The starting design is a nanobody that sits against a largely helical patch of its target, a chorismate mutase from an Acidobacteriota bacterium.

Target sequence: MMSETTQVSRMEVDRRIAEIRDRMDDLDEALVNLLNERATCARDIGCLKGKVGLAVYQPGREVEVLKNVQSRNKGPLEDGAVVRLFKEIINEAKRLEESHSSG

Starting nanobody: QVQLQESGGGLVQPGGSLRLSCAASGSISSGAFIGWYRQPPGKQREWVATILGKHLTWYADSVKGRFAISRDNAKNTVYLQMNDLKPEDTAVYYCNAFLNGIDSWGQGTQVTVSS

Predicted starting complex, target first:
Amino acid sequence: MMSETTQVSRMEVDRRIAEIRDRMDDLDEALVNLLNERATCARDIGCLKGKVGLAVYQPGREVEVLKNVQSRNKGPLEDGAVVRLFKEIINEAKRLEESHSSG
Amino acid sequence: QVQLQESGGGLVQPGGSLRLSCAASGSISSGAFIGWYRQPPGKQREWVATILGKHLTWYADSVKGRFAISRDNAKNTVYLQMNDLKPEDTAVYYCNAFLNGIDSWGQGTQVTVSS
Repeated sequence: MMSETTQVSRMEVDRRIAEIRDRMDDLDEALVNLLNERATCARDIGCLKGKVGLAVYQPGREVEVLKNVQSRNKGPLEDGAVVRLFKEIINEAKRLEESHSSG
Repeated sequence: QVQLQESGGGLVQPGGSLRLSCAASGSISSGAFIGWYRQPPGKQREWVATILGKHLTWYADSVKGRFAISRDNAKNTVYLQMNDLKPEDTAVYYCNAFLNGIDSWGQGTQVTVSS
């Protein structure tokens, strides 16, 4: 006989999963909004750099951003996962910044 | 706390090469940023190169294409291969390890590029 801790019904599990997925949809919307807010900052910085002839590519700044996000991570994502995600965010921001500078 | 010791500095002619080593006293986390910085005479310390894990590398524009950073985890050592050296590369070179808001610095090794 299975232990009493396995009495949760399939219908209850399905309902709880659906609730969590609804929460995740809200979080995904918030994440998209934050990513675009960040991208707007990157585009604005790129425009300012273009006005004064500063180079767009600043690899030292990228390293500092990655150090900062690693230091702020409190889990459950591992530090490596957060750094990899931000590396991709930075790559997309650089593409946006470069397209503005060349335009 | 990790202790770092640089070696491999010296006097070299322009166009020459040197390989700097940064040996760590203990295991270096794969999440640690290991970097090289340099302080030219009379100037502020400046960033040169960083490695994260085995393959993620970044270089200052002034050294890109001439310098290569690499890591040997078995030896707890990070290397800076410096090729096509120029007088403006003259500096004290420092190794740095950064993990979770904590910096550890080596004592530095002198590199002098002069005819």

Residues are numbered sequentially along each chain, not by an antibody scheme. All structures and binding effects here are computed, and none is an experimental finding.

The nanobody's Phe33, in CDR1, rests on the target's Leu66, Lys67 and Gln70, while its Trp58, in CDR2, covers Pro59, Glu62, Val63 and Leu66. Its Trp47 lies against target Pro59 and Gly60, and its Thr50 against Val63. From CDR3, Phe98 leans on target Lys67, and Asn100 hydrogen-bonds to Gln70 and Asp79. Each step edits the incumbent, the best design so far, and is compared with it.

## Step 1: CDR3

Are Phe98 to Arg, Asn100 to Gly and Asp103 to Ser predicted to strengthen or weaken binding? They are predicted to weaken it greatly.

No reliable pose emerges. Arginine would bring positive charge beside the target's Lys67, and glycine has no side chain to offer its Asp79, so either may hurt. Binder Asp103 had no lasting contact. The starting design stays.

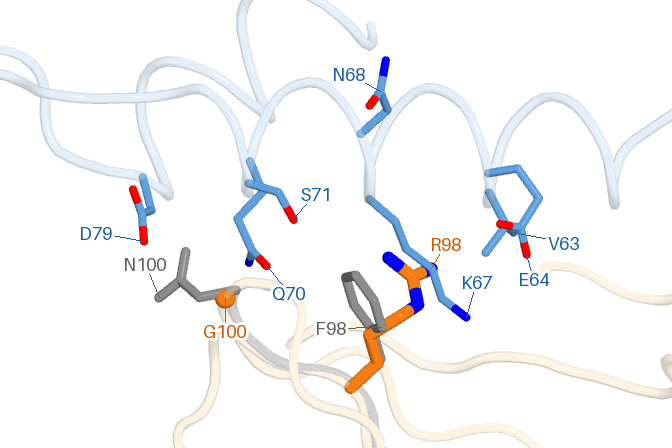
Asn100 to Gly and Phe98 to Arg, overlaid on the earlier pose near target Lys67 and Asp79, with old side chains gray, new ones orange and target residues blue. Only one of the repeated predictions is pictured each time, with dashes for its possible hydrogen bonds; the text counts only contacts that most of the models share.

## Step 2: CDR1 and CDR3

Do Gly31 to Asn, Phe98 to Tyr and Asn100 to Arg make a better or a worse binder? A better one, the prediction says.

Asn31 keeps its backbone hydrogen bond to target Gln70 and now touches Asp79. Tyr98 still leans on target Lys67 and adds a hydrogen bond to its backbone. Arg100 forms a salt bridge with target Asp79 and bonds to the backbone of Asn73. These additions plausibly outweigh a lost bond from binder Gly101 to target Ser71. All three edits carry forward.

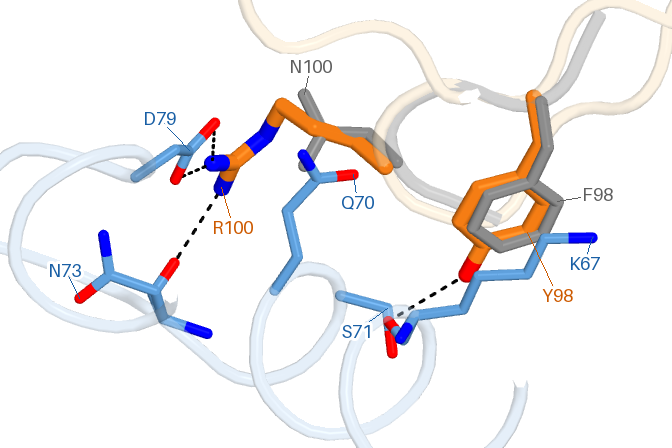
Asn100 to Arg and Phe98 to Tyr, with target Lys67, Asn73 and Asp79.

## Step 3: CDR3

Are Asn96 to Val, Tyr98 to Phe and Arg100 to Thr tolerated without loss of affinity? No, predicted affinity falls sharply.

The variant cannot be placed with confidence. Asn96 only grazed the target's Lys67, so the likelier costs are the tyrosine hydroxyl and the charge that paired with target Asp79.

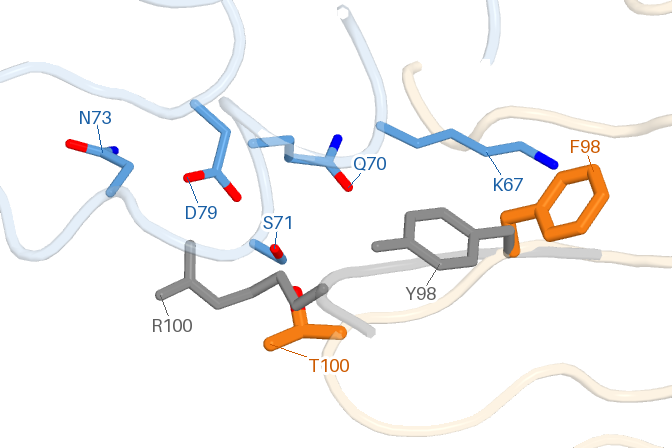
Arg100 to Thr and Tyr98 to Phe, overlaid on the earlier pose near target Lys67 and Asp79.

## Step 4: All three loops

True or false: with Phe33 to Leu, Tyr59 to Asn and Arg100 to Gly, the variant binds about as well as the incumbent? False; it is predicted to bind far worse.

There is no dependable pose. Leucine offers less surface than the ring spanning target Leu66, Lys67 and Gln70, and glycine cannot make the salt bridge. Binder Tyr59, in CDR2, only brushed target Pro59.

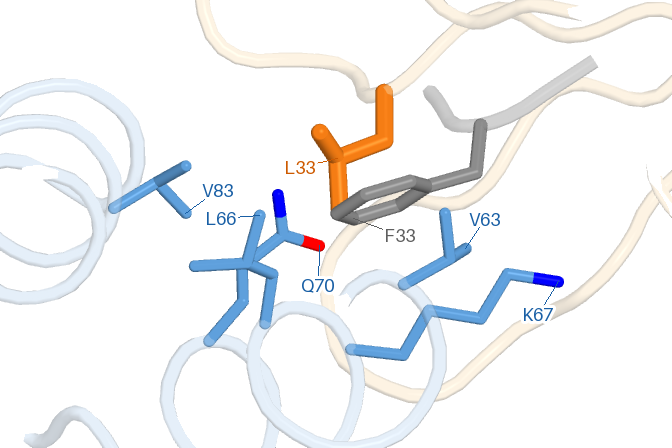
Phe33 to Leu, with target Leu66, Lys67 and Gln70.

## Step 5: CDR2 and CDR3

Does binding improve with Leu56 to Phe, Tyr59 to Phe and Gly101 to Leu? No, predicted binding declines.

Phe56 and Leu101 turn glancing contacts with target Lys87 and Ser71 into real packing, while Phe59 stays peripheral. Arg100 gains a bond to the target's Gln70 backbone, but Tyr98 loses its bond to that of Lys67. The contacts alone do not clearly explain the decline.

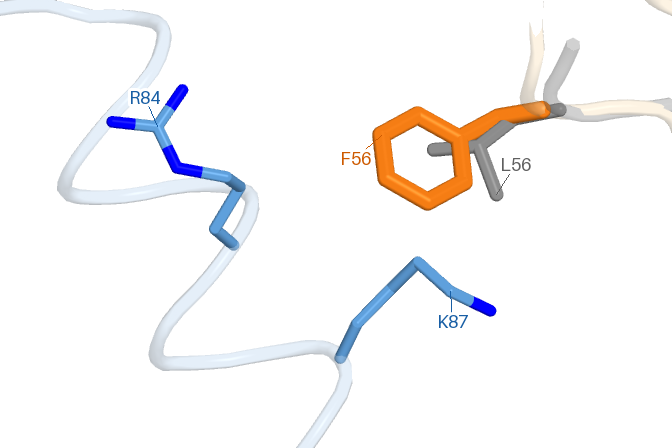
Leu56 to Phe, with target Arg84 and Lys87.

## Step 6: CDR1 and CDR2

Should we expect Asn31 to Leu, Phe33 to Tyr and Tyr59 to Asn to strengthen or weaken binding? The prediction is a large weakening.

Even with Arg100 intact, no convincing pose appears. Leucine puts a greasy group beside the target's charged Asp79, and a hydroxyl may fit poorly where Phe33 meets target Leu66. Neither idea is tested alone.

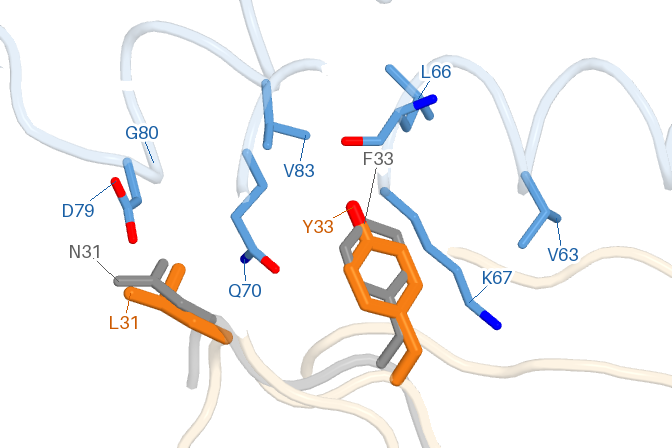
Phe33 to Tyr and Asn31 to Leu, with target Leu66, Gln70 and Asp79.

## Step 7: All three loops

Is the binder better or worse with Asn31 to Gln, Trp58 to Lys and Arg100 to Ser? It is predicted to be much worse.

The pose is uncertain. Lysine might pair with target Glu62, but it can hardly replace a broad ring over Pro59, Val63 and Leu66. Both binder residues that met target Asp79 also change, one growing longer and the other losing its charge.

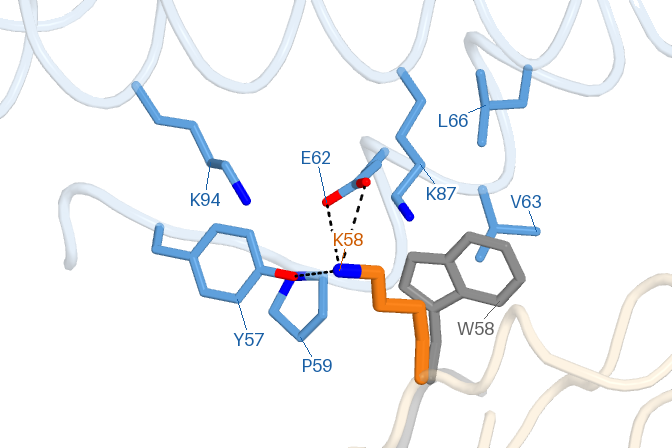
Trp58 to Lys, with target Pro59, Glu62, Val63 and Leu66.

## Step 8: CDR1 and CDR3

Does affinity hold up under Asn31 to Gly, Phe33 to Thr and Asn96 to Lys? No, much of the predicted affinity is lost.

No trustworthy placement is found. The starting design managed with Gly31, so suspicion falls more on the small threonine replacing the ring, or on a new lysine near the target's Lys67.

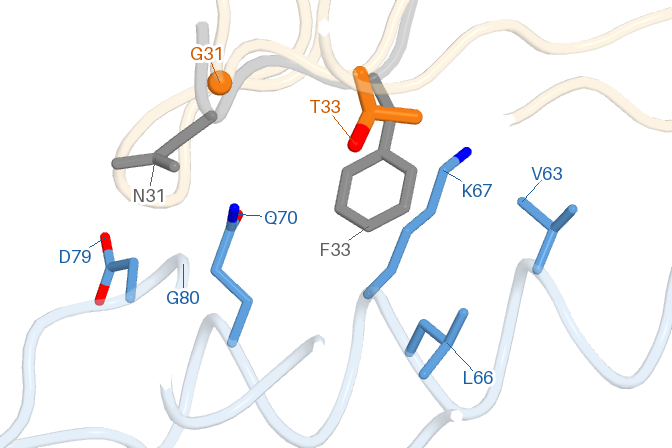
Phe33 to Thr and Asn31 to Gly, overlaid on the earlier pose near target Leu66, Gln70 and Asp79.

## Step 9: CDR1 and CDR2

True or false: Ile34 to Leu, Leu52 to Tyr and Lys54 to Ser leave binding about the same? False; the variant is predicted to bind better.

Leu52 hardly reached the target's Val83, whereas the larger tyrosine lies against it. Binder Phe33 now meets Val83 too, and Asn31 gains a hydrogen bond to the backbone of target Gly80. Positions 34 and 54 make no steady contact before or after, though they could act indirectly. All three edits join the incumbent.

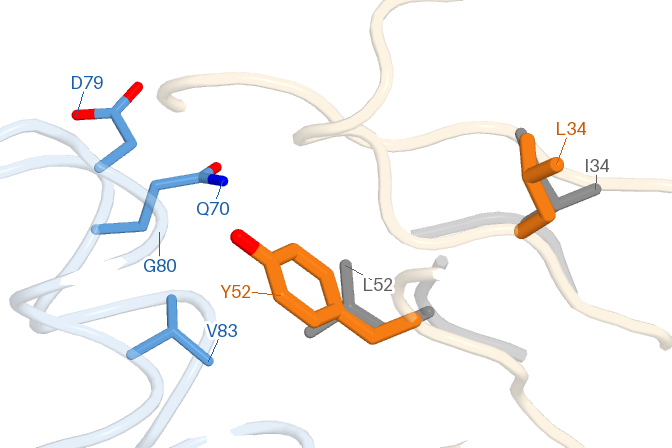
Leu52 to Tyr and Ile34 to Leu, with target Gly80 and Val83.

## Step 10: CDR3

Has binding improved after Tyr98 to Arg, Arg100 to Gln and Gly101 to Glu? No, it drops steeply in the prediction.

Arg98 loses the backbone bond to target Lys67 and sets like charges together. Gln100 trades the salt bridge with target Asp79 for a neutral hydrogen bond. Glu101 settles against target Ser71, apparently too little to compensate.

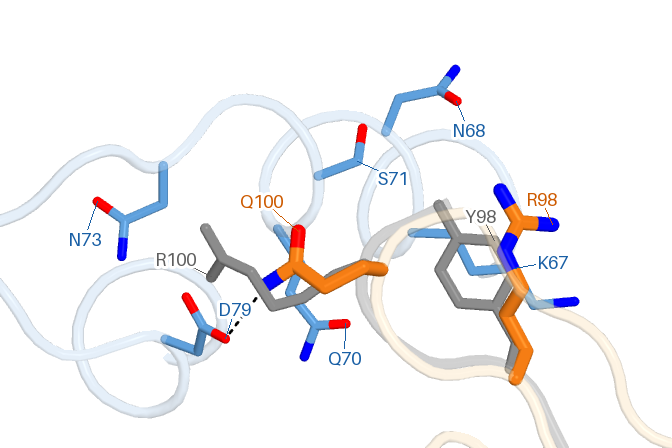
Arg100 to Gln and Tyr98 to Arg, with target Lys67, Gln70 and Asp79.

## Step 11: CDR2 and CDR3

Will Tyr52 to Leu, Tyr98 to Phe and Arg100 to Asn strengthen or weaken binding? They are predicted to weaken it.

All three restore starting residues. Packing on target Val83 fades, the bonds to the backbones of Lys67, Asn73 and Gly80 disappear, and Asp79 gets only a hydrogen bond. Binder Gly101 recovers its bond to target Ser71, but the result supports the three replaced residues as a group.

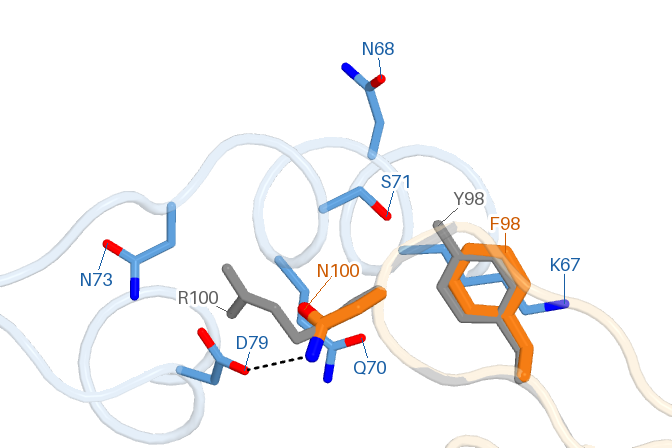
Arg100 to Asn and Tyr98 to Phe, with target Lys67, Asn73 and Asp79.

## Step 12: CDR3

Do Leu99 to Gly, Arg100 to Glu and Gly101 to Thr give a better or a worse binder? A far worse one, as modelled.

Glu100 places a negative charge beside the target's Asp79, probably turning attraction into repulsion. Positions 99 and 101 contribute little contact either way. Although Tyr52 gains a bond to target Gln70, binder Asn31, Phe33 and Trp58 each lose a contact.

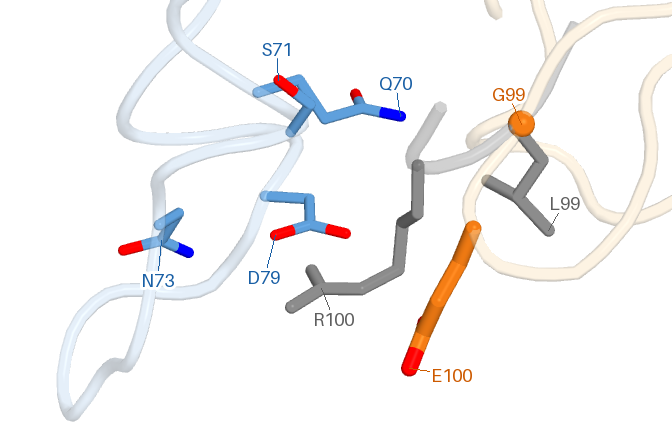
Arg100 to Glu and Leu99 to Gly, with target Gln70 and Asp79.

## Step 13: CDR2 and CDR3

Can the design take Trp58 to Gln, Arg100 to Lys and Gly101 to Gln without losing affinity? No, the computed loss is large.

Gln58 touches target Glu62 and Val63 but gives up Pro59, Leu66 and the hydrogen bond. Gln101 merely skims target Ser71. Lys100 keeps the positive charge yet holds no steady contact, hinting that arginine's reach and forked hydrogen-bonding tip matter too.

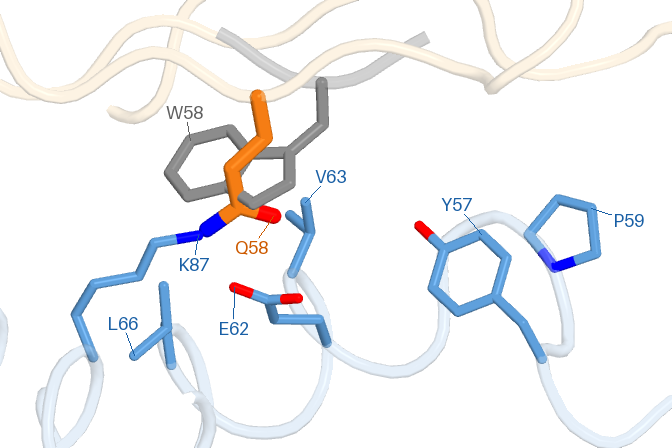
Trp58 to Gln, with target Pro59, Glu62, Val63 and Leu66.

## Step 14: CDR1 and CDR3

True or false: the variant with Asn31 to His, Phe33 to Gly and Tyr98 to Phe matches the incumbent? False; its predicted binding is far weaker.

No credible pose results. Glycine removes a ring that touched target Leu66, Lys67, Gln70 and Val83, probably leaving a hollow. Histidine may crowd the spot beside target Asp79 and Gly80, and Phe98 lacks the hydroxyl.

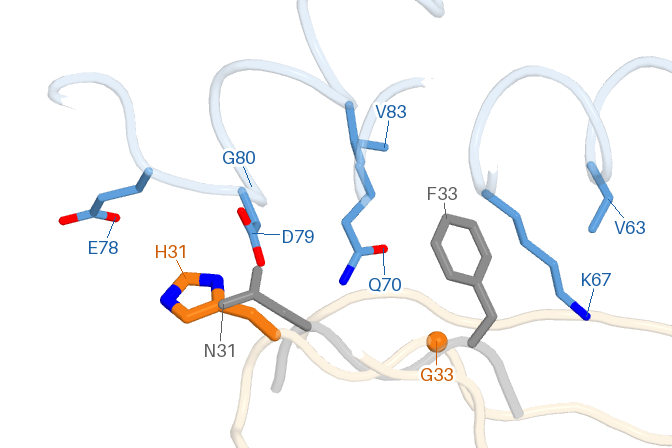
Asn31 to His and Phe33 to Gly, with target Gln70, Asp79, Gly80 and Val83.

## Step 15: CDR2 and CDR3

Do Tyr52 to Asp, Tyr59 to Trp and Arg100 to Asn improve on the incumbent? No, predicted binding declines markedly.

Asp52 leaves target Val83 for a salt bridge with Lys87, which binder Ser54 and Leu56 also engage. Trp59 remains marginal, and Asn100 keeps only a hydrogen bond to target Asp79. The new ion pair does not seem to repay what is lost.

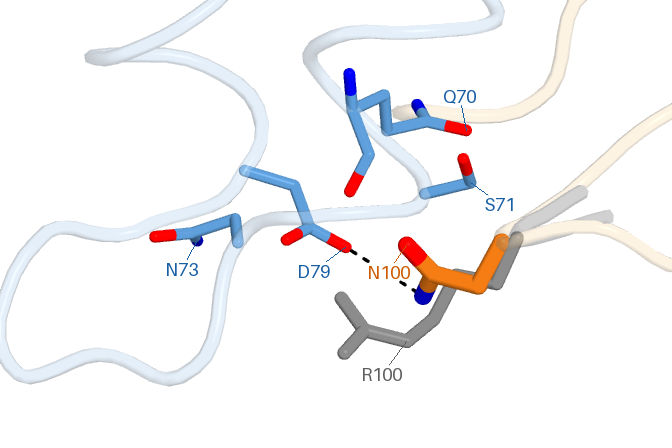
Arg100 to Asn, with target Gln70, Asn73 and Asp79.

## Step 16: CDR2 and CDR3

Are Tyr52 to Asn, Tyr59 to Val and Arg100 to Glu expected to strengthen or weaken binding? They are expected to weaken it substantially.

Asn52 and Val59 scarcely reach the target. Glu100 gives up Gln70, Asn73 and Asp79 on the target and only brushes Ser71, consistent with like charges keeping apart. Binder Asn31 bonds to Asp79 but loses Gly80, and Phe33 slips off Val83.

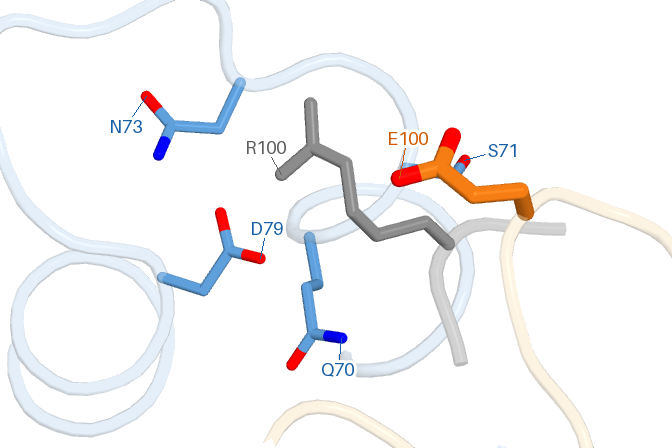
Arg100 to Glu, with target Ser71, Asn73 and Asp79.

## The design and its site

The best design is the incumbent from step 9, carrying Gly31 to Asn, Ile34 to Leu, Leu52 to Tyr, Lys54 to Ser, Phe98 to Tyr and Asn100 to Arg. It is predicted to bind far better than the start, with moderate confidence in the modelled interface.

Final nanobody: QVQLQESGGGLVQPGGSLRLSCAASGSISSNAFLGWYRQPPGKQREWVATIYGSHLTWYADSVKGRFAISRDNAKNTVYLQMNDLKPEDTAVYYCNAYLRGIDSWGQGTQVTVSS

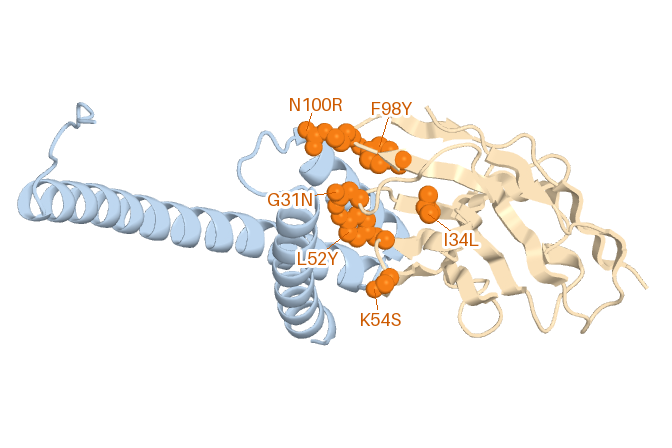
The final complex, with the target pale blue, the binder pale orange and side chains that differ from the start as orange spheres.

What does this target want? Edits always came in threes, so single-position preferences are inferences. The predictions favor aromatic cover for its helices: binder Trp58 over Pro59, Glu62, Val63 and Leu66, flanked by Trp47 and Thr50; Phe33 across Leu66, Lys67, Gln70 and Val83; and Tyr52 on Val83. They also favor well-placed polar groups: binder Tyr98 reaching the target's Lys67 backbone, Asn31 beside Gln70, Asp79 and Gly80, and Arg100 pairing with Asp79 while bonding to Gln70 and Asn73.

They disfavor shrinking the rings at binder positions 33 and 58, putting positive charge beside target Lys67, and replacing Arg100, whether with an acid, a neutral residue or even lysine. Extra bulk at binder positions 56, 59 and 101 brings no predicted gain in the combinations tried.